Residue replacements in an antibody Fv against ErpA

A glutamate sits in a loop just past a helix of ErpA, an iron-sulfur cluster insertion protein from Clostridiaceae. The starting antibody Fv surrounds it with CDR-H2 side chains, while CDR-H1 and CDR-H3 lie against a neighboring hydrophobic surface. The structures and binding effects described here are computed, and none has been measured.

Target sequence, possibly one domain of the protein: MDKIIISEEAYKEFKEFLDENEVDNYSIRVNLAGFGCSGPAFNISVDDAKEGDITQKVNDIVFVVEEKLVDEFGGFKLLSTEENEGRGLSLKPIIESESGGCGSCGGGCH

Starting Fv: VH: EVQLVESGGGLVQPGGSLRLSCAASGLTDGIHIERWVRQAPGKGLEWVSLIRYSGRASYADSVKGRFIISRHNSKNILYLQMNSLRAEDTAVYFCARQNIIPGPQVWGQGTAVTVSA VL: DIQLTQSPSFLSASVGDRVTITCRASQGIKNRLAWYQQKPGRAPKLLIYAAKFLESGVPSRFSGSGSGTVFTLTISSLQPEDFATYYCQQYYSSRWTFGQGTKLEIK

Computed backbone of the complex, before any changes:
């Protein structure tokens, strides 16, 4: 089962951004960047696979992600700007927790 | 989310130099592009410079050869070295950052530069 | 570079009015157009991205439409806090460009 779900549109947008920024290594790691009031935040970086990583090739891009993250989040969806309601490219976990919001977060959510 | 704060603006004479800084904080990891944009008093917004992930820079024609964009990756600081300043460089200078993920651009609040005799 | 032309450059209107501002690009830019609001002495505030999507915290009276070369920003019922200058911006090219601005003043 694929651990990275990505449409043709999302792939094209992602590839255009990498090429525009002259990224020349298409080994792309998905990272847990932290936690906010909305739950976990993810980003990407250029990095080679290491022990404990799962890899998935999509055309000329190799996605790399720690197996622990795949176990916890089920994998990831890479959404195009259009698929993400115009908010830009986005990584979302396949296993999503309920949105609880920041009802009790006085000033700490922002 | 990333927050940006500019500094280093001030009053300088024509022909002088200044270096602007833009400090990034928050979720600063990831592939991104960084830019400087300026706004002269009573005028619209004008793109000034960008630096790509590769480190390759691009400049607006009005500043090419006089301004140098650079960054300190480990400190998450973007710089704009402004040399041979002219009266027409007077503006509020904003830094902006576009992460590929998450995708929307983030702007700083600006730092004012005044070039006058 | 991609030129953006806003119309009108100046607009006088009353509270409660519906106003529309147009941005025309010199070439196709898909949906890669943003709208900003700017008040004097402040940084630009993002209102609309990808031609039609509201930024978080932006009132629903703001809406955007268009794709390709012609885009519109509409305010359905003007409020006193909406009097400001509005800019369109393309981010289709890494070399960002902005429209010349539309100053919206109270009649």
């Amino acid at each position: 089962m694929d651990k990275i779900i990505i449409s043709e549109e999302a792939y094209k947008e992602f590839k255009e951004f990498l090429d525009e920024n002259e990224v020349d290594n298409y080994s792309i790691r998905v990272n847990l960047a932290g936690f906010g009031c909305s739950g976990p935040a993810f980003n990407i970086s250029v990095d080679d696979a290491k022990e404990g990583d799962i890899t998935q090739k999509v055309n000329d891009i190799v996605f790399v992600v720690e197996e622990k993250l795949v176990d916890e989040f089920g994998g990831f969806k890479l959404l195009s700007t259009e698929e993400n309601e115009g908010r830009g490219l986005s990584l979302k976990p396949i296993i999503e927790s309920e949105s609880g919001g920041c009802g009790s977060c006085g000033g700490g959510c922002h | 989310e990333v927050q940006l704060v500019e500094s280093g603006g001030g009053l300088v004479q024509p022909g002088g130099s200044l270096r602007l800084s833009c400090a990034a904080s928050g979720l600063t990891d990831g592939i991104h592009i960084e830019r400087w944009v300026r706004q002269a008093p009573g005028k619209g917004l004008e793109w000034v410079s960008l630096i790509r992930y590769s480190g390759r820079a691009s400049y607006a024609d009005s500043v090419k050869g006089r301004f140098i964009i650079s960054r300190h990756n480990s400190k998450n600081i973007l710089y704009l070295q402004m040399n041979s300043l002219r009266a027409e460089d007077t503006a509020v200078y904003f830094c902006a950052r576009q992460n590929i993920i998450p995708g929307p651009q983030v702007w700083g609040q600006g730092t004012a530069v005044t070039v006058s005799a | 570079d991609i030129q953006l032309t806003q119309s009108p450059s100046f607009l006088s209107a009353s509270v409660g009015d519906r106003v529309t501002i147009t941005c025309r690009a010199s070439q196709g830019i898909k949906n890669r157009l943003a709208w900003y609001q700017q008040k004097p002495g402040r940084a630009p505030k993002l209102l609309i991205y990808a031609a039609k999507f509201l930024e978080s915290g932006v009132p629903s009276r703001f809406s955007g439409s268009g794709s390709g070369t012609v885009f519109t920003l509409t305010i359905s019922s003007l409020q006193p806090e909406d009097f400001a200058t509005y800019y369109c911006q393309q981010y289709y090219s890494s070399r960002w460009t902005f429209g010349q601005g539309t100053k919206l003043e109270i009649k």

Numbering is sequential along each chain. Binder residues are marked VH or VL, and unmarked residues belong to the target. Each variant is built on and compared with the incumbent, the best design so far, which is initially the starting Fv.

1. With Q to L at VH position 98, predicted affinity stays put. This CDR-H3 glutamine only grazes F17 on the target helix, whereas leucine rests against the ring, and VH I31 also reaches V23. A nonpolar side chain suits phenylalanine, but the extra packing brings no clear benefit and the replacement is dropped.

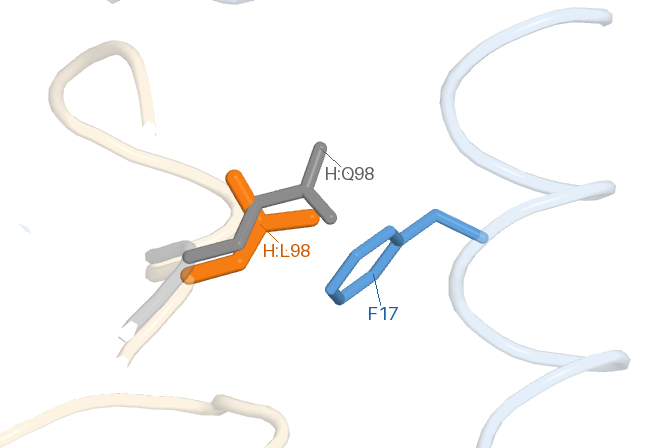
Q to L at VH position 98 near F17, with the old side chain gray, the new one orange and target residues blue. Here and below, any dashes link polar atoms that lie close in one sampled model; the text goes by what most predictions agree on, which may be fewer bonds.

2. L to R at VH position 27 is computed to be equivalent to the incumbent. In CDR-H1, arginine keeps the leucine's contact with A33 and adds a hydrogen bond to its backbone. VH I33 gains contact with F17, but VH D29 loses its backbone hydrogen bond to N43. Gains and losses may cancel, and leucine stays.

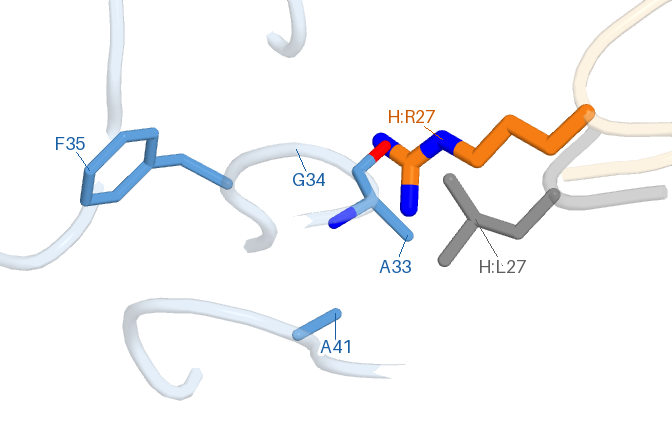
L to R at VH position 27, with A33, G34, F35 and A41.

3. The variant with D to T at VH position 29 matches the incumbent in predicted binding. The CDR-H1 aspartate hydrogen-bonds to N43 through its backbone, while threonine hardly reaches that residue, and VH L27 comes off A33. Neither contact seems essential. The incumbent is unchanged.

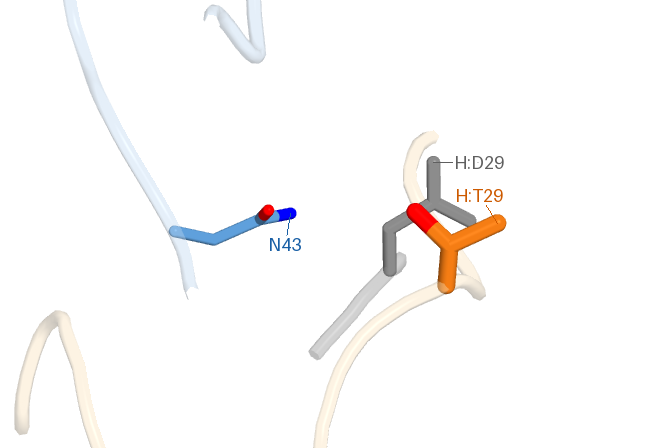
D to T at VH position 29, beside N43.

4. If Y to F at VL position 49 is tested, it should come out level with the incumbent. Both rings lie against G86 and R87 from this framework position, but phenylalanine lacks the hydroxyl and loses the hydrogen bond to R87. That bond apparently adds little, perhaps because water is an equally good partner. Tyrosine remains.

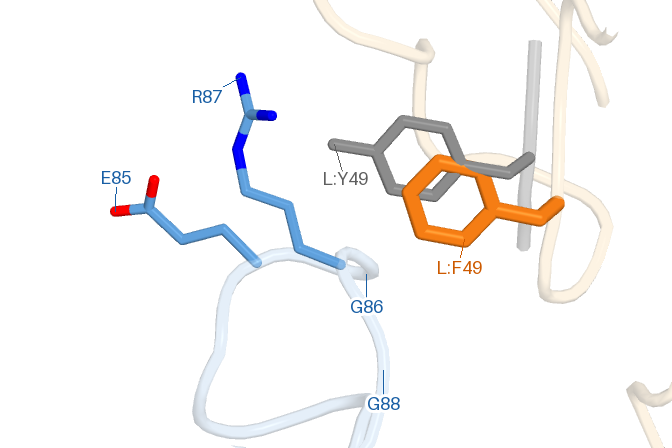
Y to F at VL position 49, with E85, G86, R87 and G88.

5. The variant carrying N to L at VL position 31 behaves like the incumbent in the model. The CDR-L1 asparagine hydrogen-bonds to E82, which the nonpolar leucine merely brushes, and VH I33 loses contact with N21. Another VL hydrogen bond thus looks dispensable, but nothing is gained and asparagine is kept.

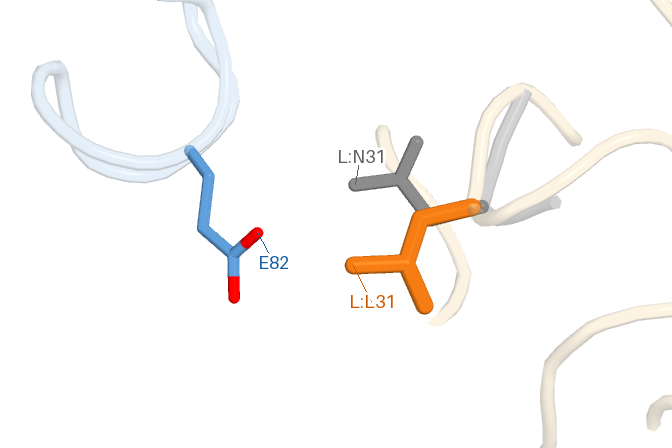
N to L at VL position 31, near E82.

6. With S to G at VH position 54, affinity is predicted to increase greatly. The CDR-H2 serine touches and hydrogen-bonds to E22. With glycine the pose shifts, and a backbone-to-backbone hydrogen bond forms with N21. VH R56 adds a backbone hydrogen bond to E22, and VH I31 settles against V23 and V46. Lost are the VH D29 bond to N43 and the packing of VH R52 on E22 and VH I100 on F14. Glycine is small and adopts backbone angles that are costly for other residues, which probably lets the loop meet the target's main chain. This variant becomes the incumbent.

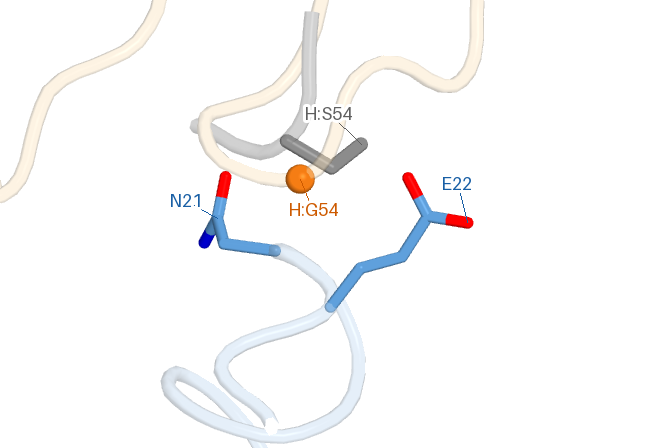
S to G at VH position 54, with N21 and E22.

7. I to R at VH position 33 is modelled as stronger than the incumbent. Both side chains pack against N21 from CDR-H1, but arginine also reaches the C-terminal H110, touching it and hydrogen-bonding to its backbone. The pose shifts, and VH I100 trades I44 for N21. A long side chain with a polar tip may suit these surroundings better, though a contact with a chain end is a fragile explanation. Arginine is carried forward.

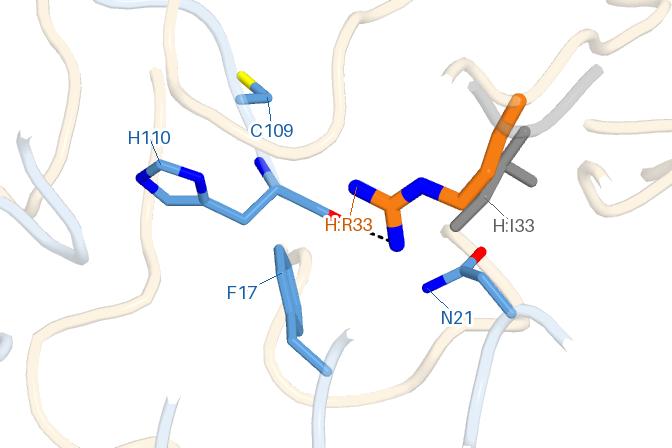
I to R at VH position 33, with F17, N21, C109 and H110.

8. The variant with G to F at VH position 103 is expected to match the incumbent. Neither residue makes a lasting target contact from this part of CDR-H3, so the ring apparently finds nothing to hold. Glycine stays.

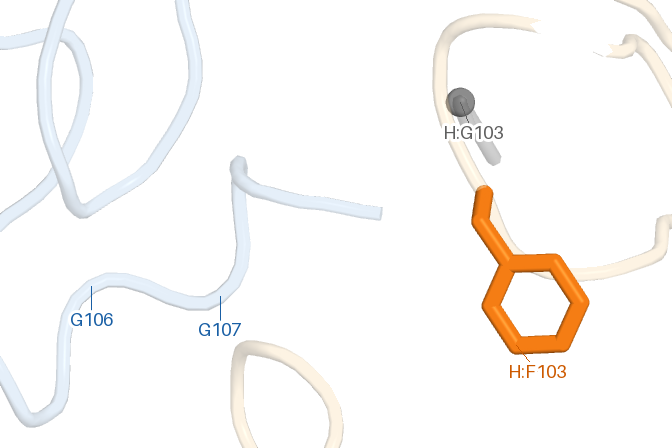
G to F at VH position 103, with G106 and G107.

9. If G to S at VH position 30 is tested, it should come out ahead of the incumbent. The CDR-H1 glycine only skims the strand residues N43, I44 and S45, whereas serine packs against N43. The pose shifts, and VH R56 gains a salt bridge to E22. A small polar side chain may fill the gap beside the strand and steady the loop. Serine joins the incumbent, in which VH R33 still touches N21 but no longer holds H110.

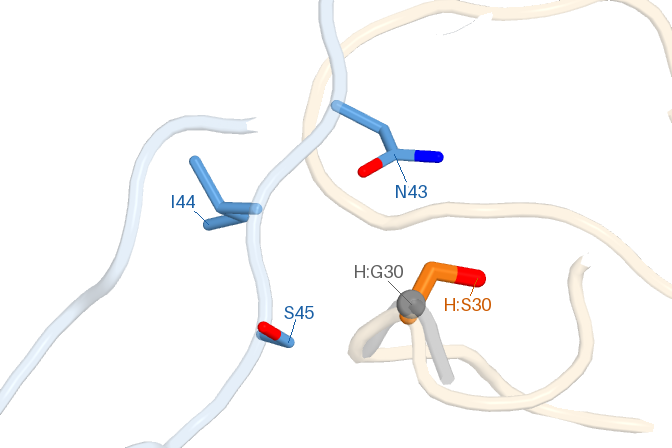
G to S at VH position 30, with N43, I44 and S45.

10. The variant carrying I to K at VH position 101 is a severely compromised binder in the model. This CDR-H3 isoleucine nestles among F14, I44, L89 and L91, while lysine retains only a glancing contact with L89. VH R52 also leaves N21, and new packing by VH I31 on F17 and VH I100 on F14 does not compensate. Burying a charge in this hydrophobic cluster is probably too costly, so isoleucine is retained.

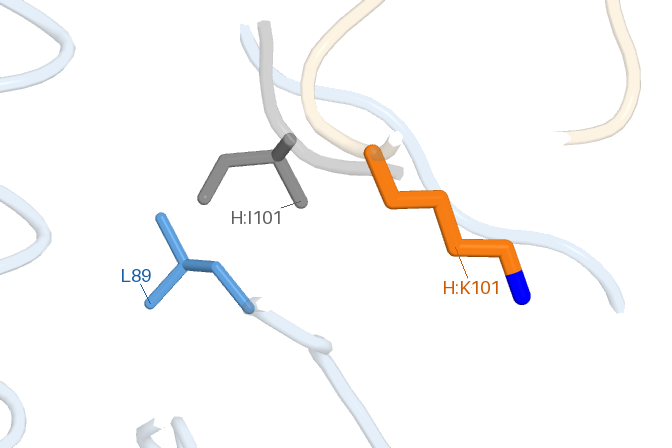
I to K at VH position 101 near L89, with the old binder laid onto the new pose.

11. With G to N at VH position 54, affinity is predicted to fall sharply. Asparagine touches and hydrogen-bonds to E22, much as serine does, but the backbone bond to N21 disappears. The pose shifts, VH R56 loses its hydrogen bonds to the E20 backbone and from its own backbone to E22, and VH I31 exchanges V23 for F17 and L18. A new bond from VH S30 to the I44 backbone does not make up the deficit. The close backbone fit seems to matter more than a side-chain bond, and glycine stays.

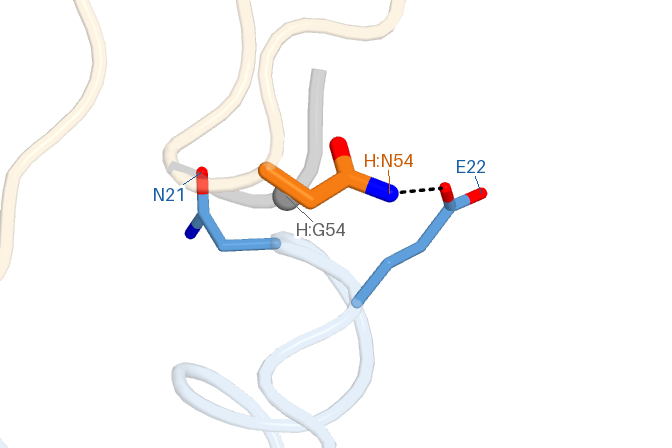
G to N at VH position 54, with N21 and E22.

12. R to K at VH position 56 is computed to be equivalent to the incumbent. Lysine keeps this CDR-H2 position's packing and backbone hydrogen bond with E22, but gives up the salt bridge and the bond to the E20 backbone. The retained contacts may be the important ones, which makes the salt bridge a doubtful explanation for the gain in variant 9. Arginine remains.

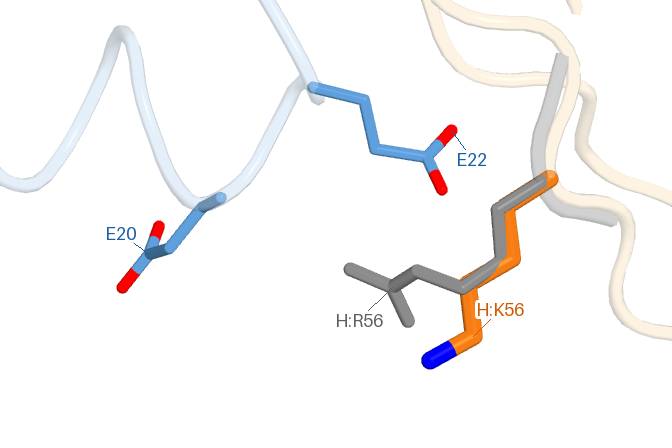
R to K at VH position 56, with E20 and E22.

13. The variant with G to R at VH position 55 is predicted to underperform the incumbent. Both residues make only slight contact with E22, so the added positive charge forms no salt bridge. The contacts do not explain the decline, although this CDR-H2 turn may need glycine's flexibility. The replacement is discarded.

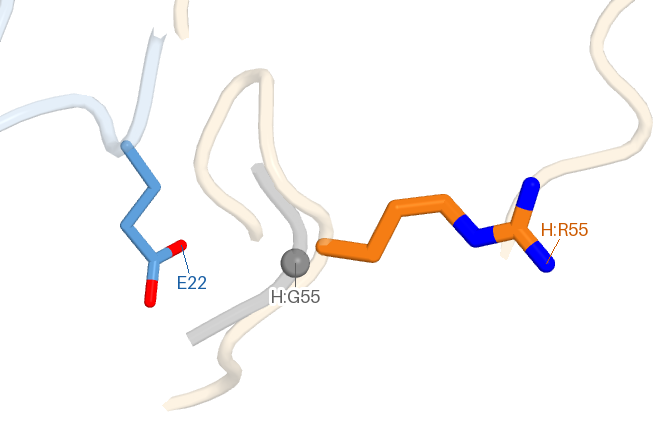
G to R at VH position 55, near E22.

14. If S to L at VL position 56 is tested, it should come out level with the incumbent. The CDR-L2 serine lies just within reach of C37 and C105, and leucine packs against C37. These glycine-rich target loops may be too mobile to reward the contact. Serine is kept.

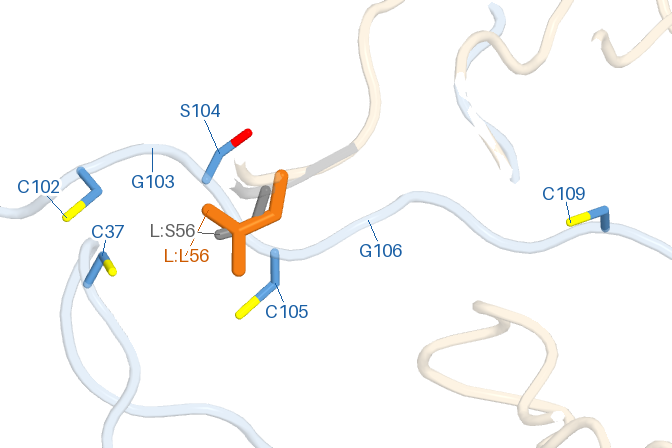
S to L at VL position 56, with C37, C102, G103, S104, C105, G106 and C109.

15. The variant carrying R to P at VH position 33 behaves as a weaker binder in the model. Proline scarcely reaches N21, against which arginine packs. VH I31 gains contact with F17 and N21, and VH H32 with F17, but VH I31 loses its backbone pairing with I44, VH S30 leaves N43 and VH I101 leaves F14. Proline's rigid backbone probably pulls CDR-H1 away from the target strand. Arginine stays.

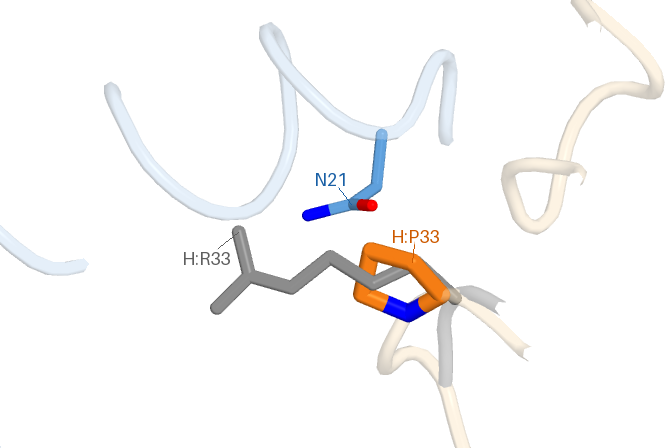
R to P at VH position 33, beside N21.

16. With G to D at VH position 54, predicted affinity drops steeply. Aspartate loses the N21 backbone bond and makes no stable target contact. In the shifted pose, VH R52 leaves N21 and VH R56 loses the same bonds as in variant 11. New salt bridges from VH R52 to E22 and VL R32 to E16, and a bond from VH R33 to the E20 backbone, do not rescue it. Repulsion from the acidic loop may compound the cost of having a side chain here. The incumbent stands.

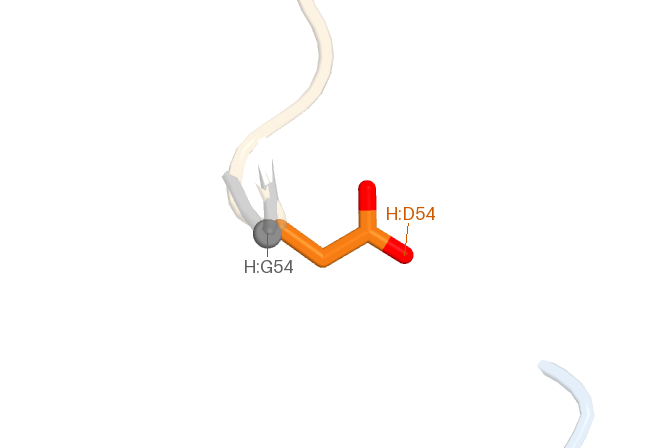
G to D at VH position 54, with the old binder laid onto the new pose and no target residue close enough to be drawn.

17. G to R at VH position 54 is modelled as far weaker than the incumbent. Arginine packs against E22 and forms a salt bridge with D24, while VH E1 gains a backbone bond with A33. Yet the backbone bonds from VH position 54 to N21 and from VH R56 to E22 are again missing, and VH R52 leaves N21. Even a complementary charge fails, which suggests that the side chain itself is the obstacle. Glycine is retained.

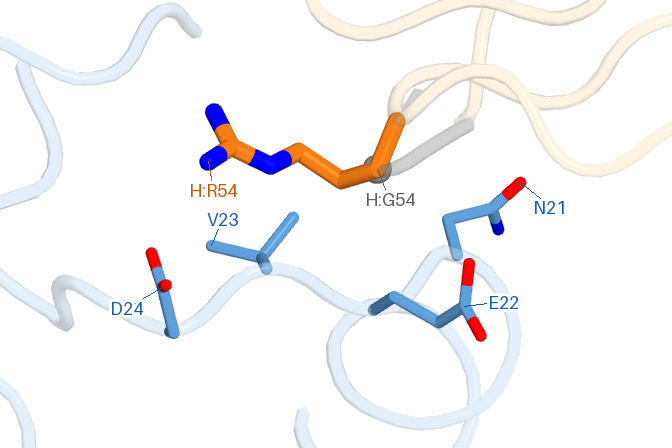
G to R at VH position 54, with N21, E22, V23 and D24.

The best design carries G to S at position 30, I to R at position 33 and S to G at position 54, all in VH. It is predicted to bind far better than the starting Fv, and its interface is modelled with confidence.

Final Fv: VH: EVQLVESGGGLVQPGGSLRLSCAASGLTDSIHRERWVRQAPGKGLEWVSLIRYGGRASYADSVKGRFIISRHNSKNILYLQMNSLRAEDTAVYFCARQNIIPGPQVWGQGTAVTVSA VL: DIQLTQSPSFLSASVGDRVTITCRASQGIKNRLAWYQQKPGRAPKLLIYAAKFLESGVPSRFSGSGSGTVFTLTISSLQPEDFATYYCQQYYSSRWTFGQGTKLEIK

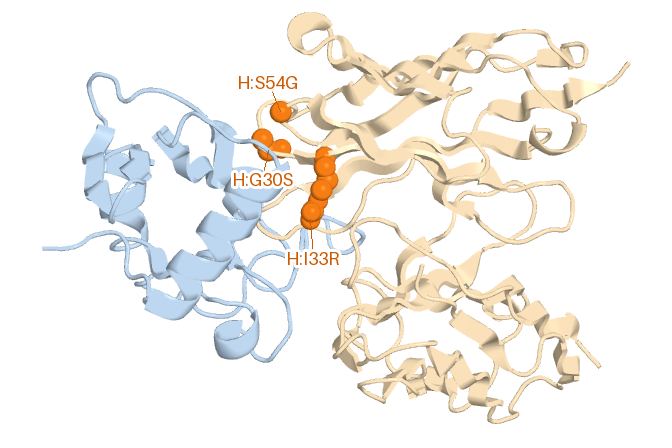
The whole final complex, with the target pale blue, the binder pale orange and the side chains that differ from the start as orange spheres.

Against this target, the predictions favor a close backbone fit to N21 and E22. That calls for glycine at VH position 54, preferably glycine at 55, and either arginine or lysine at 56. They also favor a hydrophobic side chain at VH position 101, where isoleucine meets F14, I44, L89 and L91. In CDR-H1, they favor serine at 30 against N43 and arginine at 33 against N21, with VH I31 paired to the I44 backbone and packed against V23 and V46. The VL replacements tried, and those at VH positions 27, 29, 98 and 103, make little predicted difference. The choices to avoid are a side chain at VH position 54, arginine at 55, proline at 33 and a charge at 101.